User: I want to learn what makes a binder better against one protein, an SMI1/KNR4 family protein from Chitinophagaceae. The sequence may be only one domain of it.
Target sequence: MNNADSLIKELKRFSSRIITFGDPIYDNRIPEFEMRHSLFLPKDYKYIINQTNGFSLMGNTVLGIYKISTIDSLESAYIREHNLVKVPMYKHIVPFSPDGQGNYYCFNTLEHTNGGTSCEIIFWLSNYQYTDEDKPEVVYDTFVDFVNEVFIDWTLEDYDYHGNRKK
The binder is a minibinder of 66 residues that folds into three helices.
Starting design: MEIDAEIFEFLAQFGHFARRQRKRIASGGPFAPEAREQLRAALETYEAYFARRGLLPLFRRFEASQ

Folding the sequences together gives this model.
Amino acid sequence: MNNADSLIKELKRFSSRIITFGDPIYDNRIPEFEMRHSLFLPKDYKYIINQTNGFSLMGNTVLGIYKISTIDSLESAYIREHNLVKVPMYKHIVPFSPDGQGNYYCFNTLEHTNGGTSCEIIFWLSNYQYTDEDKPEVVYDTFVDFVNEVFIDWTLEDYDYHGNRKK
Amino acid sequence: MEIDAEIFEFLAQFGHFARRQRKRIASGGPFAPEAREQLRAALETYEAYFARRGLLPLFRRFEASQ
Repeated sequence: MNNADSLIKELKRFSSRIITFGDPIYDNRIPEFEMRHSLFLPKDYKYIINQTNGFSLMGNTVLGIYKISTIDSLESAYIREHNLVKVPMYKHIVPFSPDGQGNYYCFNTLEHTNGGTSCEIIFWLSNYQYTDEDKPEVVYDTFVDFVNEVFIDWTLEDYDYHGNRKK
Repeated sequence: MEIDAEIFEFLAQFGHFARRQRKRIASGGPFAPEAREQLRAALETYEAYFARRGLLPLFRRFEASQ
């Protein structure tokens, strides 16, 4: 997981004033979640959250397996988005990063990528009724690509590693 | 200008949301109408939030820099 190791190192460059990390995972919560929902999370995501149970950068969050303070867990978001919302997600779509307006970046666990170490990342519009002809938009090939662009690159376009605005 | 950390994070989160939706609109695909509506609704909500707090000029400057 060279790309995942590089990602963790890059995330750690941000000041603790603007990034928060979850604790390492020491139990079986990840495999238990996978078994409970009959799905397989991408290996790059699992590798990262074993070291940090989710993380938040400048208010944007990648969900971990445990709830962190008032932040959802992966499973609480999964249950809500598949059972409690007006337009439920497809079974193999796993929400992992909210956009703050009801939408989610999600794993498409049926579409493996990067030699099987990751999966497609889709963006799920909360009020959109998808069809067989009108499928959720694929936005990245891997979880690591998503975090590198949406968390790291987009932040660094406007802010430095300490959260100082450049413009 | 020094702003509260909560306001700062709220603006940054909105910026990321809006960037994704603007990319979707520019692509002209089947999701562009919903992206326009979500962006319009979010702008209305954010404008009201900042106006109630006397911070609408701050939001306008942030929006213009995007």
What does the binding site look like?

Advisor: It mixes aromatic and acidic surface. The target's Tyr105, Phe123, Tyr140 and Trp154 lie near the middle, with Glu137, Glu149, Glu157 and Asp158 around them. Met58, Gly59 and Asn60 form one edge, near Tyr159 and the basic Arg165. Tyr128, Tyr130 and Asp134 lie on loops at another. The binder's helix 1 makes most of the modelled contacts, helix 2 adds Phe31, Glu34 and Gln38, and helix 3 touches Arg165. Both the structures and the binding outcomes we discuss are computed; nothing here has been measured.

User: Start with binder position 16, in helix 1. What does histidine 16 to asparagine do?

Advisor: It is predicted to be tolerated, with essentially no change, so the working design stays as it is. His16 hydrogen-bonds to the target's Asn60, packs against Asn60 and Trp154, and bonds to the backbone of Val150. Asn16 loses only the Asn60 hydrogen bond. Its smaller polar side chain probably preserves enough of the contact.

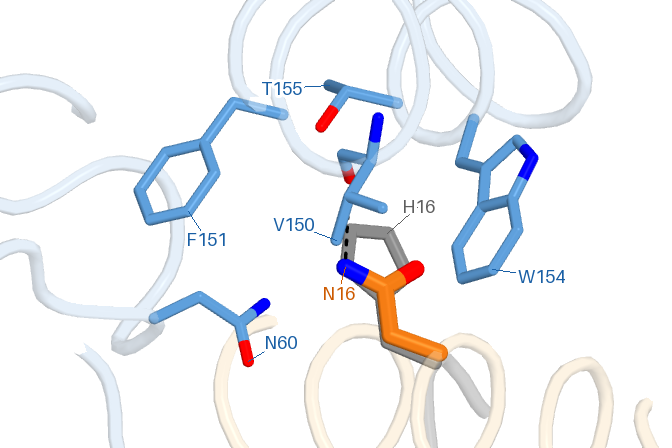
Histidine 16 to asparagine, with the old side chain in gray, the new one in orange and target residues, including Asn60, Val150 and Trp154, in blue. The close-ups each come from a single predicted structure, whose polar contacts are dashed; only those that persist from model to model count as bonds in the text.

User: Now helix 1 position 9, where glutamate 9 becomes isoleucine?

Advisor: The calculation strongly disfavors it, and the mutation is dropped. Glu9 rests against the target's Met58 and Gly59. With Ile9 the model no longer settles on a reliable placement for the binder, so there are no new contacts to compare. One possible reason is that this spot suits a charged side chain better than a greasy one.

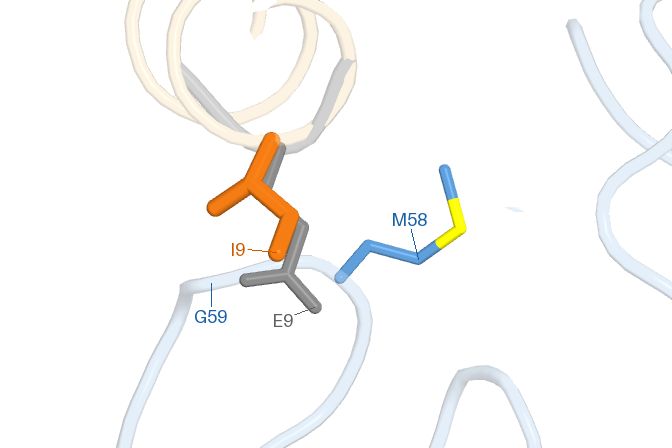
Glutamate 9 to isoleucine near the target's Met58 and Gly59, laid onto the earlier design's pose.

User: And lysine 23 to methionine, further along the same helix?

Advisor: Predicted affinity falls sharply, and Lys23 stays. Lys23 packs against the target's Trp154, while the methionine variant has no dependable pose. Methionine is also long and flexible, so the missing positive charge is the likelier problem, given how acidic this surface is.

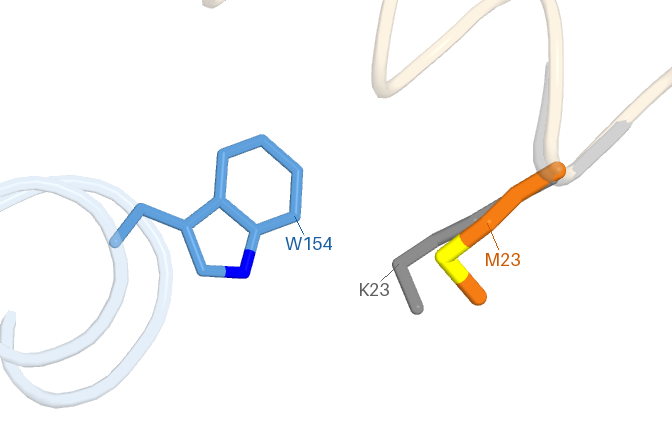
Lysine 23 to methionine beside the target's Trp154, laid onto the earlier design's pose.

User: What about arginine 24 to asparagine, one residue on?

Advisor: This is computed to be highly unfavorable and isn't kept. Arg24 packs on the target's Phe123 and forms a salt bridge with Glu137. Asn24 makes only slight contact with either, presumably because it is short and uncharged. The binder's Phe8 also loses its contacts with Met58, Tyr159 and Gly163.

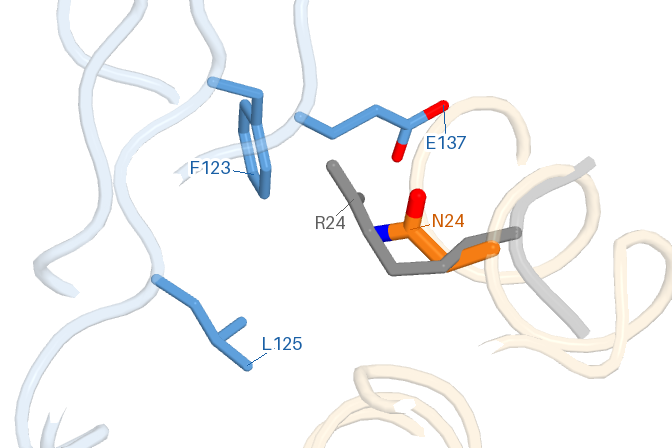
Arginine 24 to asparagine, with the target's Phe123, Leu125 and Glu137.

User: Over in helix 3, how does phenylalanine 62 to isoleucine fare?

Advisor: Computed binding stays about level, and the working design is unchanged. Both Phe62 and Ile62 pack against the target's Arg165, although Glu34 of the binder loses its contact with Tyr128. A bulky hydrophobic side chain seems to be enough here, with or without a ring.

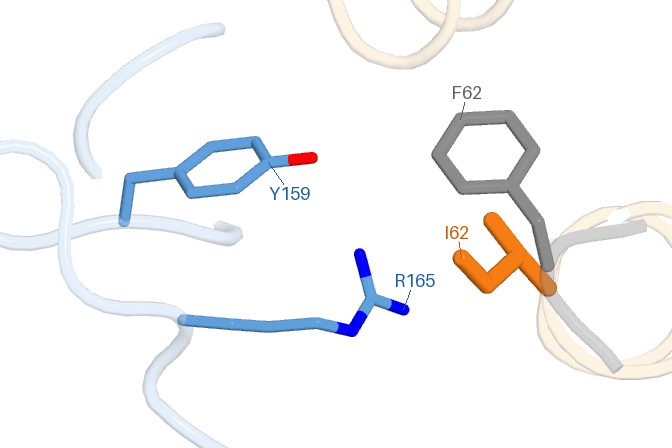
Phenylalanine 62 to isoleucine, with the target's Tyr159 and Arg165.

User: Back in helix 1, arginine 20 to lysine keeps the charge. What happens?

Advisor: It is predicted to be severely damaging, so Arg20 remains. Arg20 hydrogen-bonds to the target's Tyr105 and Tyr140 and packs among Phe123, Val139, Tyr140 and Trp154. The lysine variant gives no trustworthy pose. Positive charge alone therefore appears insufficient; arginine's larger, flatter end group may be what this aromatic pocket needs.

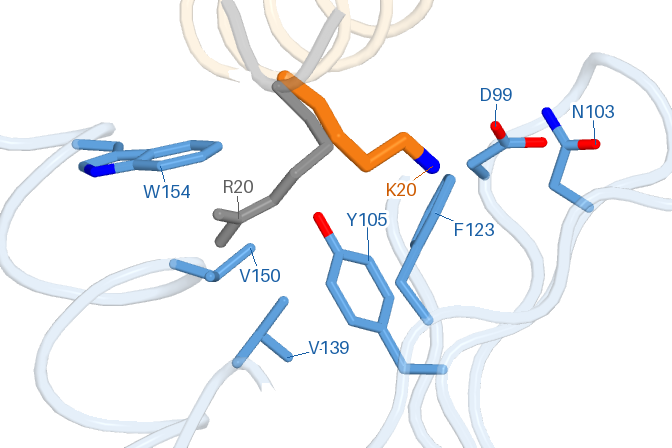
Arginine 20 to lysine among target residues including Tyr105, Phe123, Val139 and Trp154, laid onto the earlier design's pose.

User: Suppose two mutations come together: phenylalanine 8 to alanine and arginine 24 to glutamine?

Advisor: Computed binding drops by a large margin, and neither is carried forward. Phe8 packs on the target's Met58, Tyr159 and Gly163, while Arg24 reaches Phe123 and Glu137. The variant has no settled pose. Alanine removes most of a side chain and glutamine removes a charge, but this pair can't show which loss matters more.

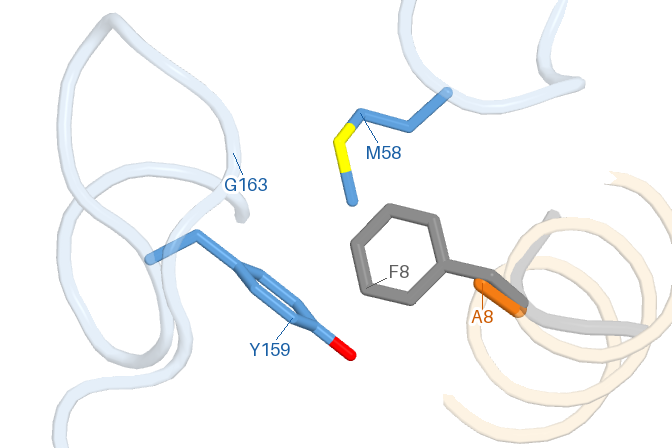
Phenylalanine 8 to alanine near the target's Met58, Tyr159 and Gly163, laid onto the earlier design's pose.

User: Return to position 20. Does arginine 20 to glutamine work?

Advisor: No, the calculation disfavors it heavily, and arginine stays. Gln20 still bonds to and packs on the target's Tyr105, but it loses Tyr140, Phe123, Val139 and Trp154. The binder's Lys23 also comes away from Trp154. Glutamine is probably too short, and lacks the charge, to hold the whole pocket.

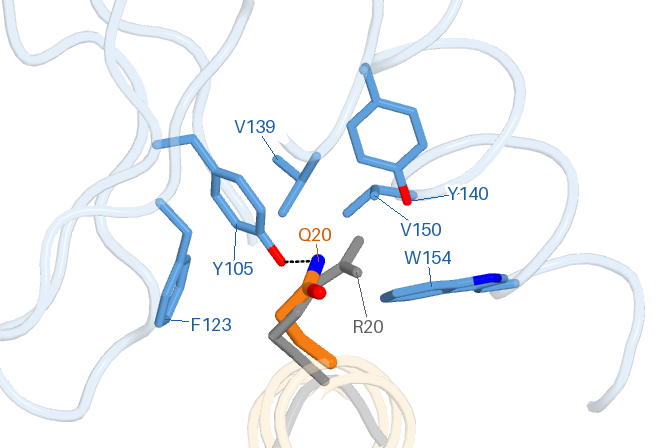
Arginine 20 to glutamine, with target residues including Tyr105, Phe123, Tyr140 and Trp154.

User: Now helix 2, with alanine 42 to threonine?

Advisor: Predicted affinity falls a long way, and the mutation is rejected. Ala42 packs on the target's Gln101, and the threonine variant has no reliable pose. The contacts don't explain so large a drop from so small a change.

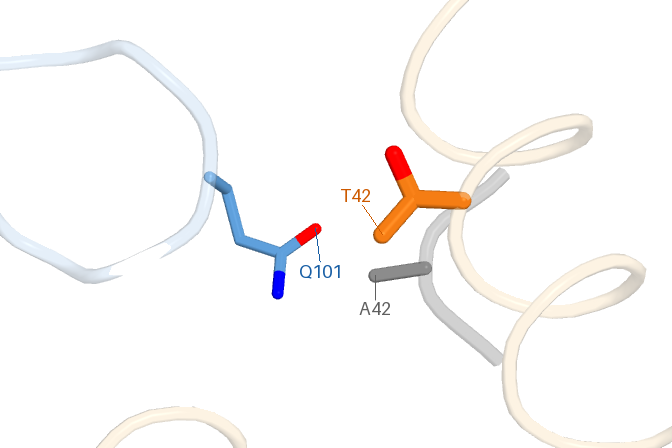
Alanine 42 to threonine beside the target's Gln101, laid onto the earlier design's pose.

User: What of another pair, arginine 20 to tryptophan with proline 30 to leucine in the loop after helix 1?

Advisor: The pair is computed to be very unfavorable, and neither mutation is kept. Arg20 holds the pocket described above, whereas Pro30 only grazes the target's Tyr128 and Asp134. No confident placement emerges for the variant. Tryptophan is aromatic but can't replace arginine's charge, which may contribute, though the effects of the two mutations can't be separated.

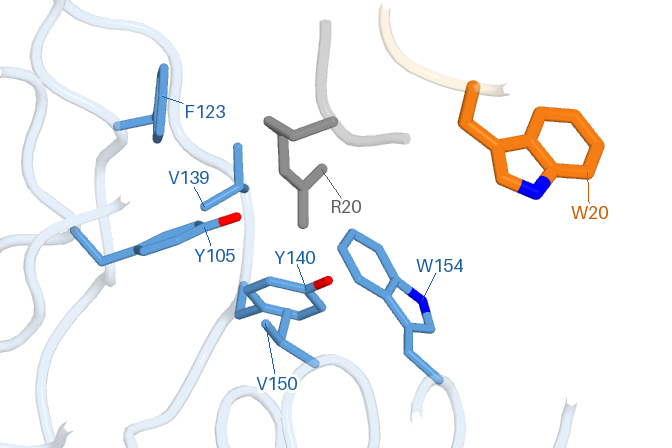
Arginine 20 to tryptophan, with target residues including Tyr105, Phe123, Tyr140 and Trp154, laid onto the earlier design's pose.

User: Try position 8 alone: phenylalanine 8 to glutamate?

Advisor: This one is favored by the calculation, a plain gain, and Glu8 enters the working design. Phe8's packing on the target's Met58, Tyr159 and Gly163 gives way to a salt bridge with Arg165, plus packing and hydrogen bonds to Tyr159, one of them from the binder's own backbone. Opposite charges offer a natural explanation. Some contacts are lost elsewhere, including the Arg19 salt bridge with Glu157.

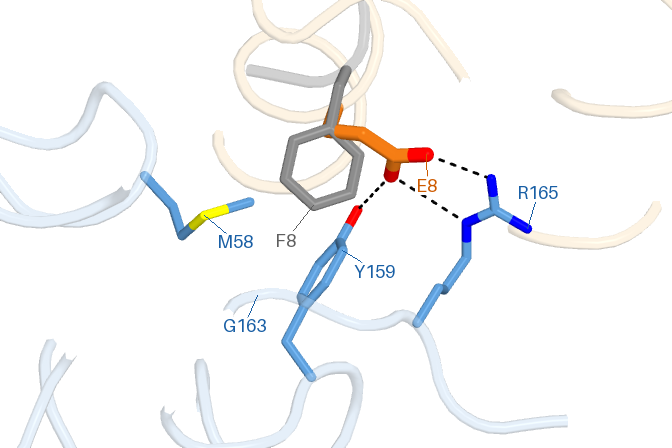
Phenylalanine 8 to glutamate, with the target's Met58, Tyr159, Gly163 and Arg165.

User: On that design, what do histidine 16 to asparagine and serine 27 to lysine do together?

Advisor: Computed binding goes up clearly, and both are carried forward. Asn16 keeps its packing on the target's Asn60 and Trp154 and its bond to the Val150 backbone, but gives up hydrogen bonds to Asn60 and Thr155. Ser27, near the end of helix 1, has no steady target contact, while Lys27 forms a salt bridge with Glu137. That new charge pairing is a plausible source of the gain, especially as Asn16 alone was neutral in the earlier design, but the pair was not separated here.

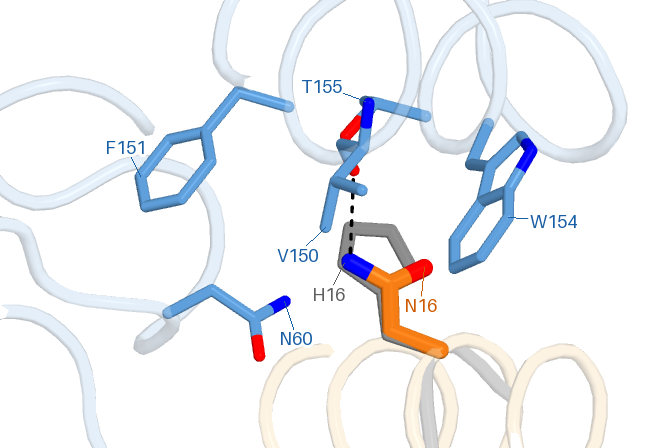
Histidine 16 to asparagine, with target residues including Asn60, Val150, Trp154 and Thr155.

User: Could glutamate 9 to lysine work, given that it reverses the charge?

Advisor: It is predicted to be tolerated, with no real change, so Glu9 stays. Both side chains pack on the target's Met58 and Gly59. The sign of the charge seems to matter little here, perhaps because neither forms a salt bridge.

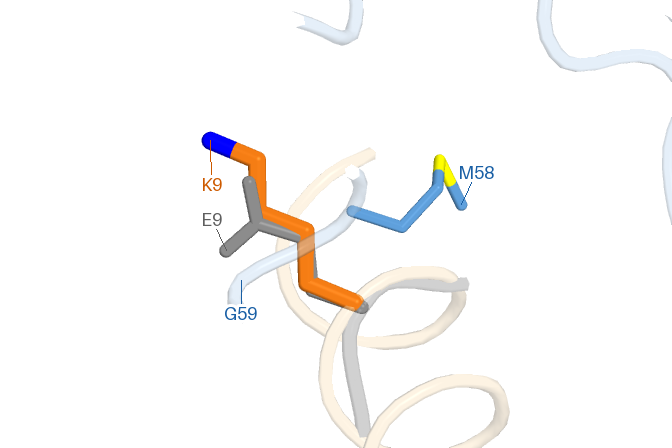
Glutamate 9 to lysine, with the target's Met58 and Gly59.

User: And lysine 23 to arginine?

Advisor: Predicted affinity hardly moves, and the working design keeps Lys23. Arg23 still packs on the target's Trp154 and adds a salt bridge with Glu149, yet that extra contact brings no computed gain. Either positive side chain appears to suit the spot.

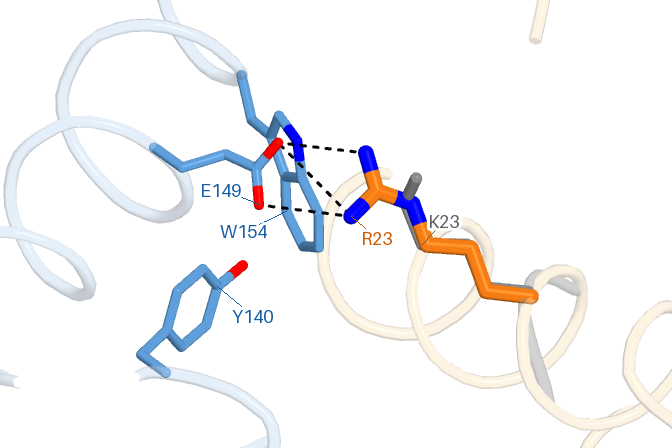
Lysine 23 to arginine, with the target's Tyr140, Glu149 and Trp154.

User: With glutamate now at position 8, what would glutamate 8 to tyrosine do?

Advisor: It is predicted to be damaging, though less drastically than the severe losses so far, and Glu8 is retained. Tyr8 gives up the salt bridge with the target's Arg165 and the hydrogen bonds to Tyr159, leaving only faint contact with Met58 and Tyr159. The lost negative charge probably accounts for part of the fall.

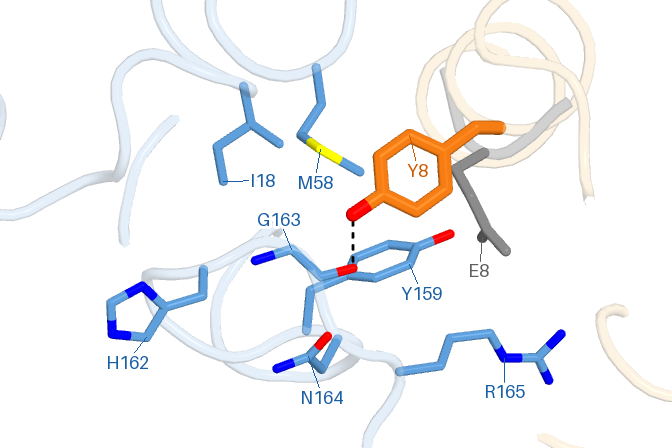
Glutamate 8 to tyrosine, with target residues including Met58, Tyr159 and Arg165.

User: Position 24 again, this time arginine 24 to leucine?

Advisor: The calculation favors it plainly, and Leu24 joins the working design. It gives up Arg24's salt bridge with the target's Glu137 but still packs on Phe123 and Glu137, where asparagine made little contact. Leucine's greasy bulk likely suits Phe123, and the binder's Lys27 still offers a positive charge to Glu137.

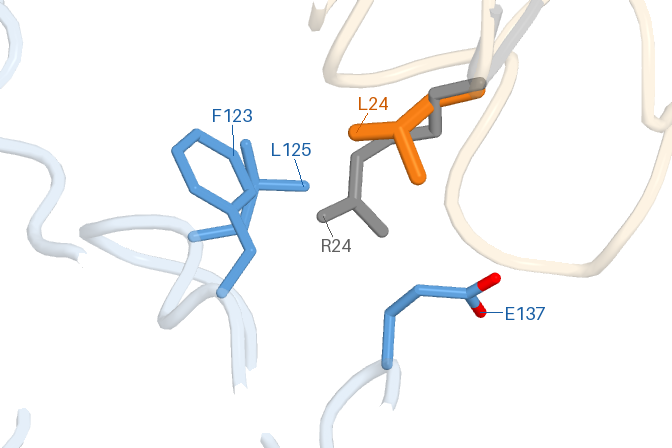
Arginine 24 to leucine, with the target's Phe123, Leu125 and Glu137.

User: Does glutamate 9 to lysine behave differently beside Leu24?

Advisor: No, computed binding again stays level, and Glu9 remains. Lys9 makes the same contacts with the target's Met58 and Gly59 as before, which fits the idea that either charge is acceptable.

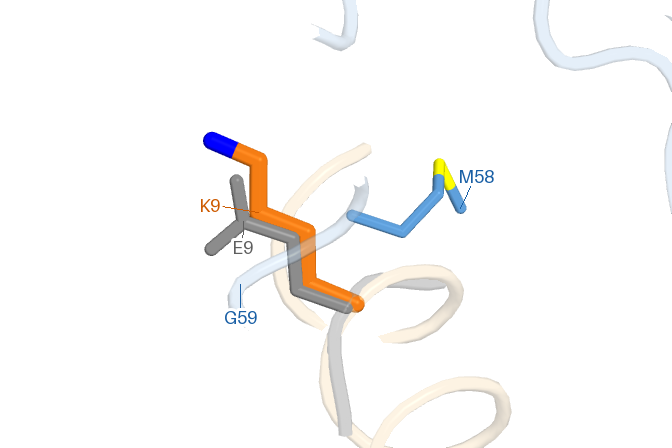
Glutamate 9 to lysine in the updated design, with the target's Met58 and Gly59.

User: What about proline 30 to tyrosine, in the loop?

Advisor: It is computed to be strongly unfavorable, so Pro30 stays. Tyr30 still packs on the target's Asp134 and even gains a backbone hydrogen bond to Tyr128. Elsewhere, the binder's Ser65 loses its backbone bond to Lys167. These contacts don't account for so large a fall.

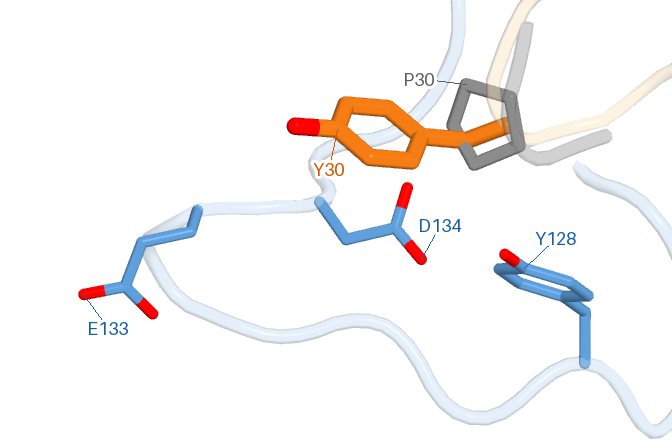
Proline 30 to tyrosine, with the target's Tyr128, Glu133 and Asp134.

User: And a helix 2 pair, glutamate 34 to alanine with alanine 42 to valine?

Advisor: Together they are predicted to be tolerated, without a meaningful change, and neither is adopted. Glu34 packs on the target's Leu125; Ala34 instead touches Tyr128 and makes a backbone hydrogen bond to Asn127. Val42 packs on Gln101, which Ala42 only brushes. Meanwhile, the binder's Asn16 and Pro30 lose their packing on Asn60 and Asp134. Gains and losses may simply cancel.

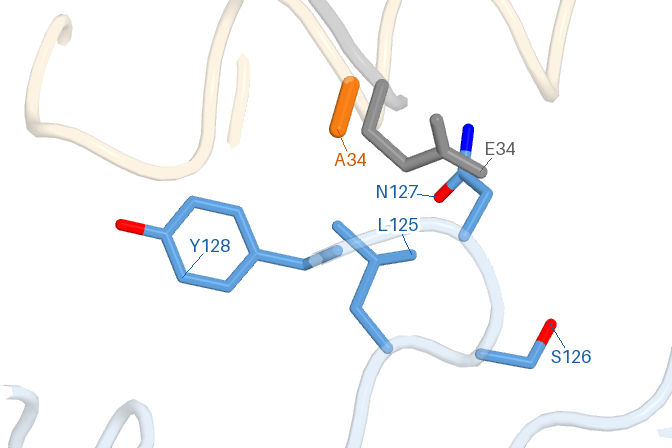
Glutamate 34 to alanine, with the target's Leu125, Ser126, Asn127 and Tyr128.

User: So which design comes out best overall?

Advisor: The one carrying Glu8, Asn16, Leu24 and Lys27. Its predicted affinity is far above that of the starting design, and its modelled interface is confident.
Final design: MEIDAEIEEFLAQFGNFARRQRKLIAKGGPFAPEAREQLRAALETYEAYFARRGLLPLFRRFEASQ

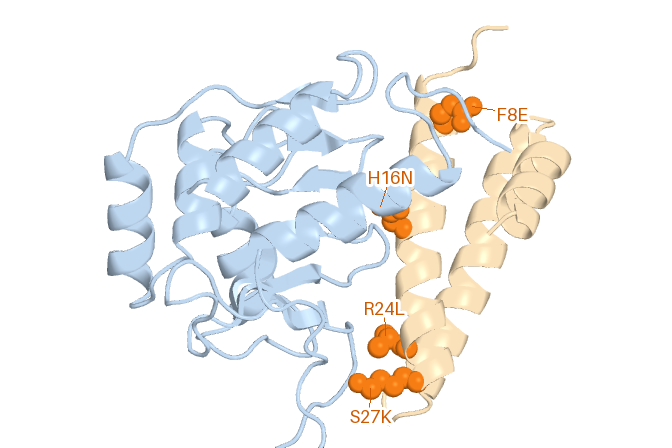
The whole final complex, with the target in pale blue, the binder in pale orange and the side chains that differ from the start as orange spheres.

User: What does this target want from a binder?

Advisor: Above all, the predictions favor keeping arginine at binder position 20, among the target's Tyr105, Phe123, Val139, Tyr140 and Trp154. Lysine and glutamine each fail badly there, and tryptophan fails alongside a second mutation.

Around that anchor, match each neighbor. Position 23, against Trp154, accepts lysine or arginine but not methionine. Position 24 favors leucine against Phe123 in the later design; asparagine is poor, and glutamine was tried only beside another damaging candidate. Lysine at 27 can pair with Glu137, though its gain arrived together with Asn16. At position 8, glutamate suits Arg165 and Tyr159 better than phenylalanine or tyrosine does.

Other positions are more forgiving. Position 9 takes either charge but not isoleucine, position 16 takes histidine or asparagine, and position 62 takes phenylalanine or isoleucine. In helix 2, avoid threonine at 42; valine there was acceptable only as part of a pair with alanine at 34. Keep proline at 30, since tyrosine is costly for reasons the contacts don't reveal.

The wider lesson is that an extra contact doesn't guarantee a better prediction. Arg23 gains a salt bridge without benefit, and Tyr30 gains a hydrogen bond yet does far worse. What the predictions favor is charge facing opposite charge at the rim, greasy bulk against Phe123, and arginine in the aromatic center.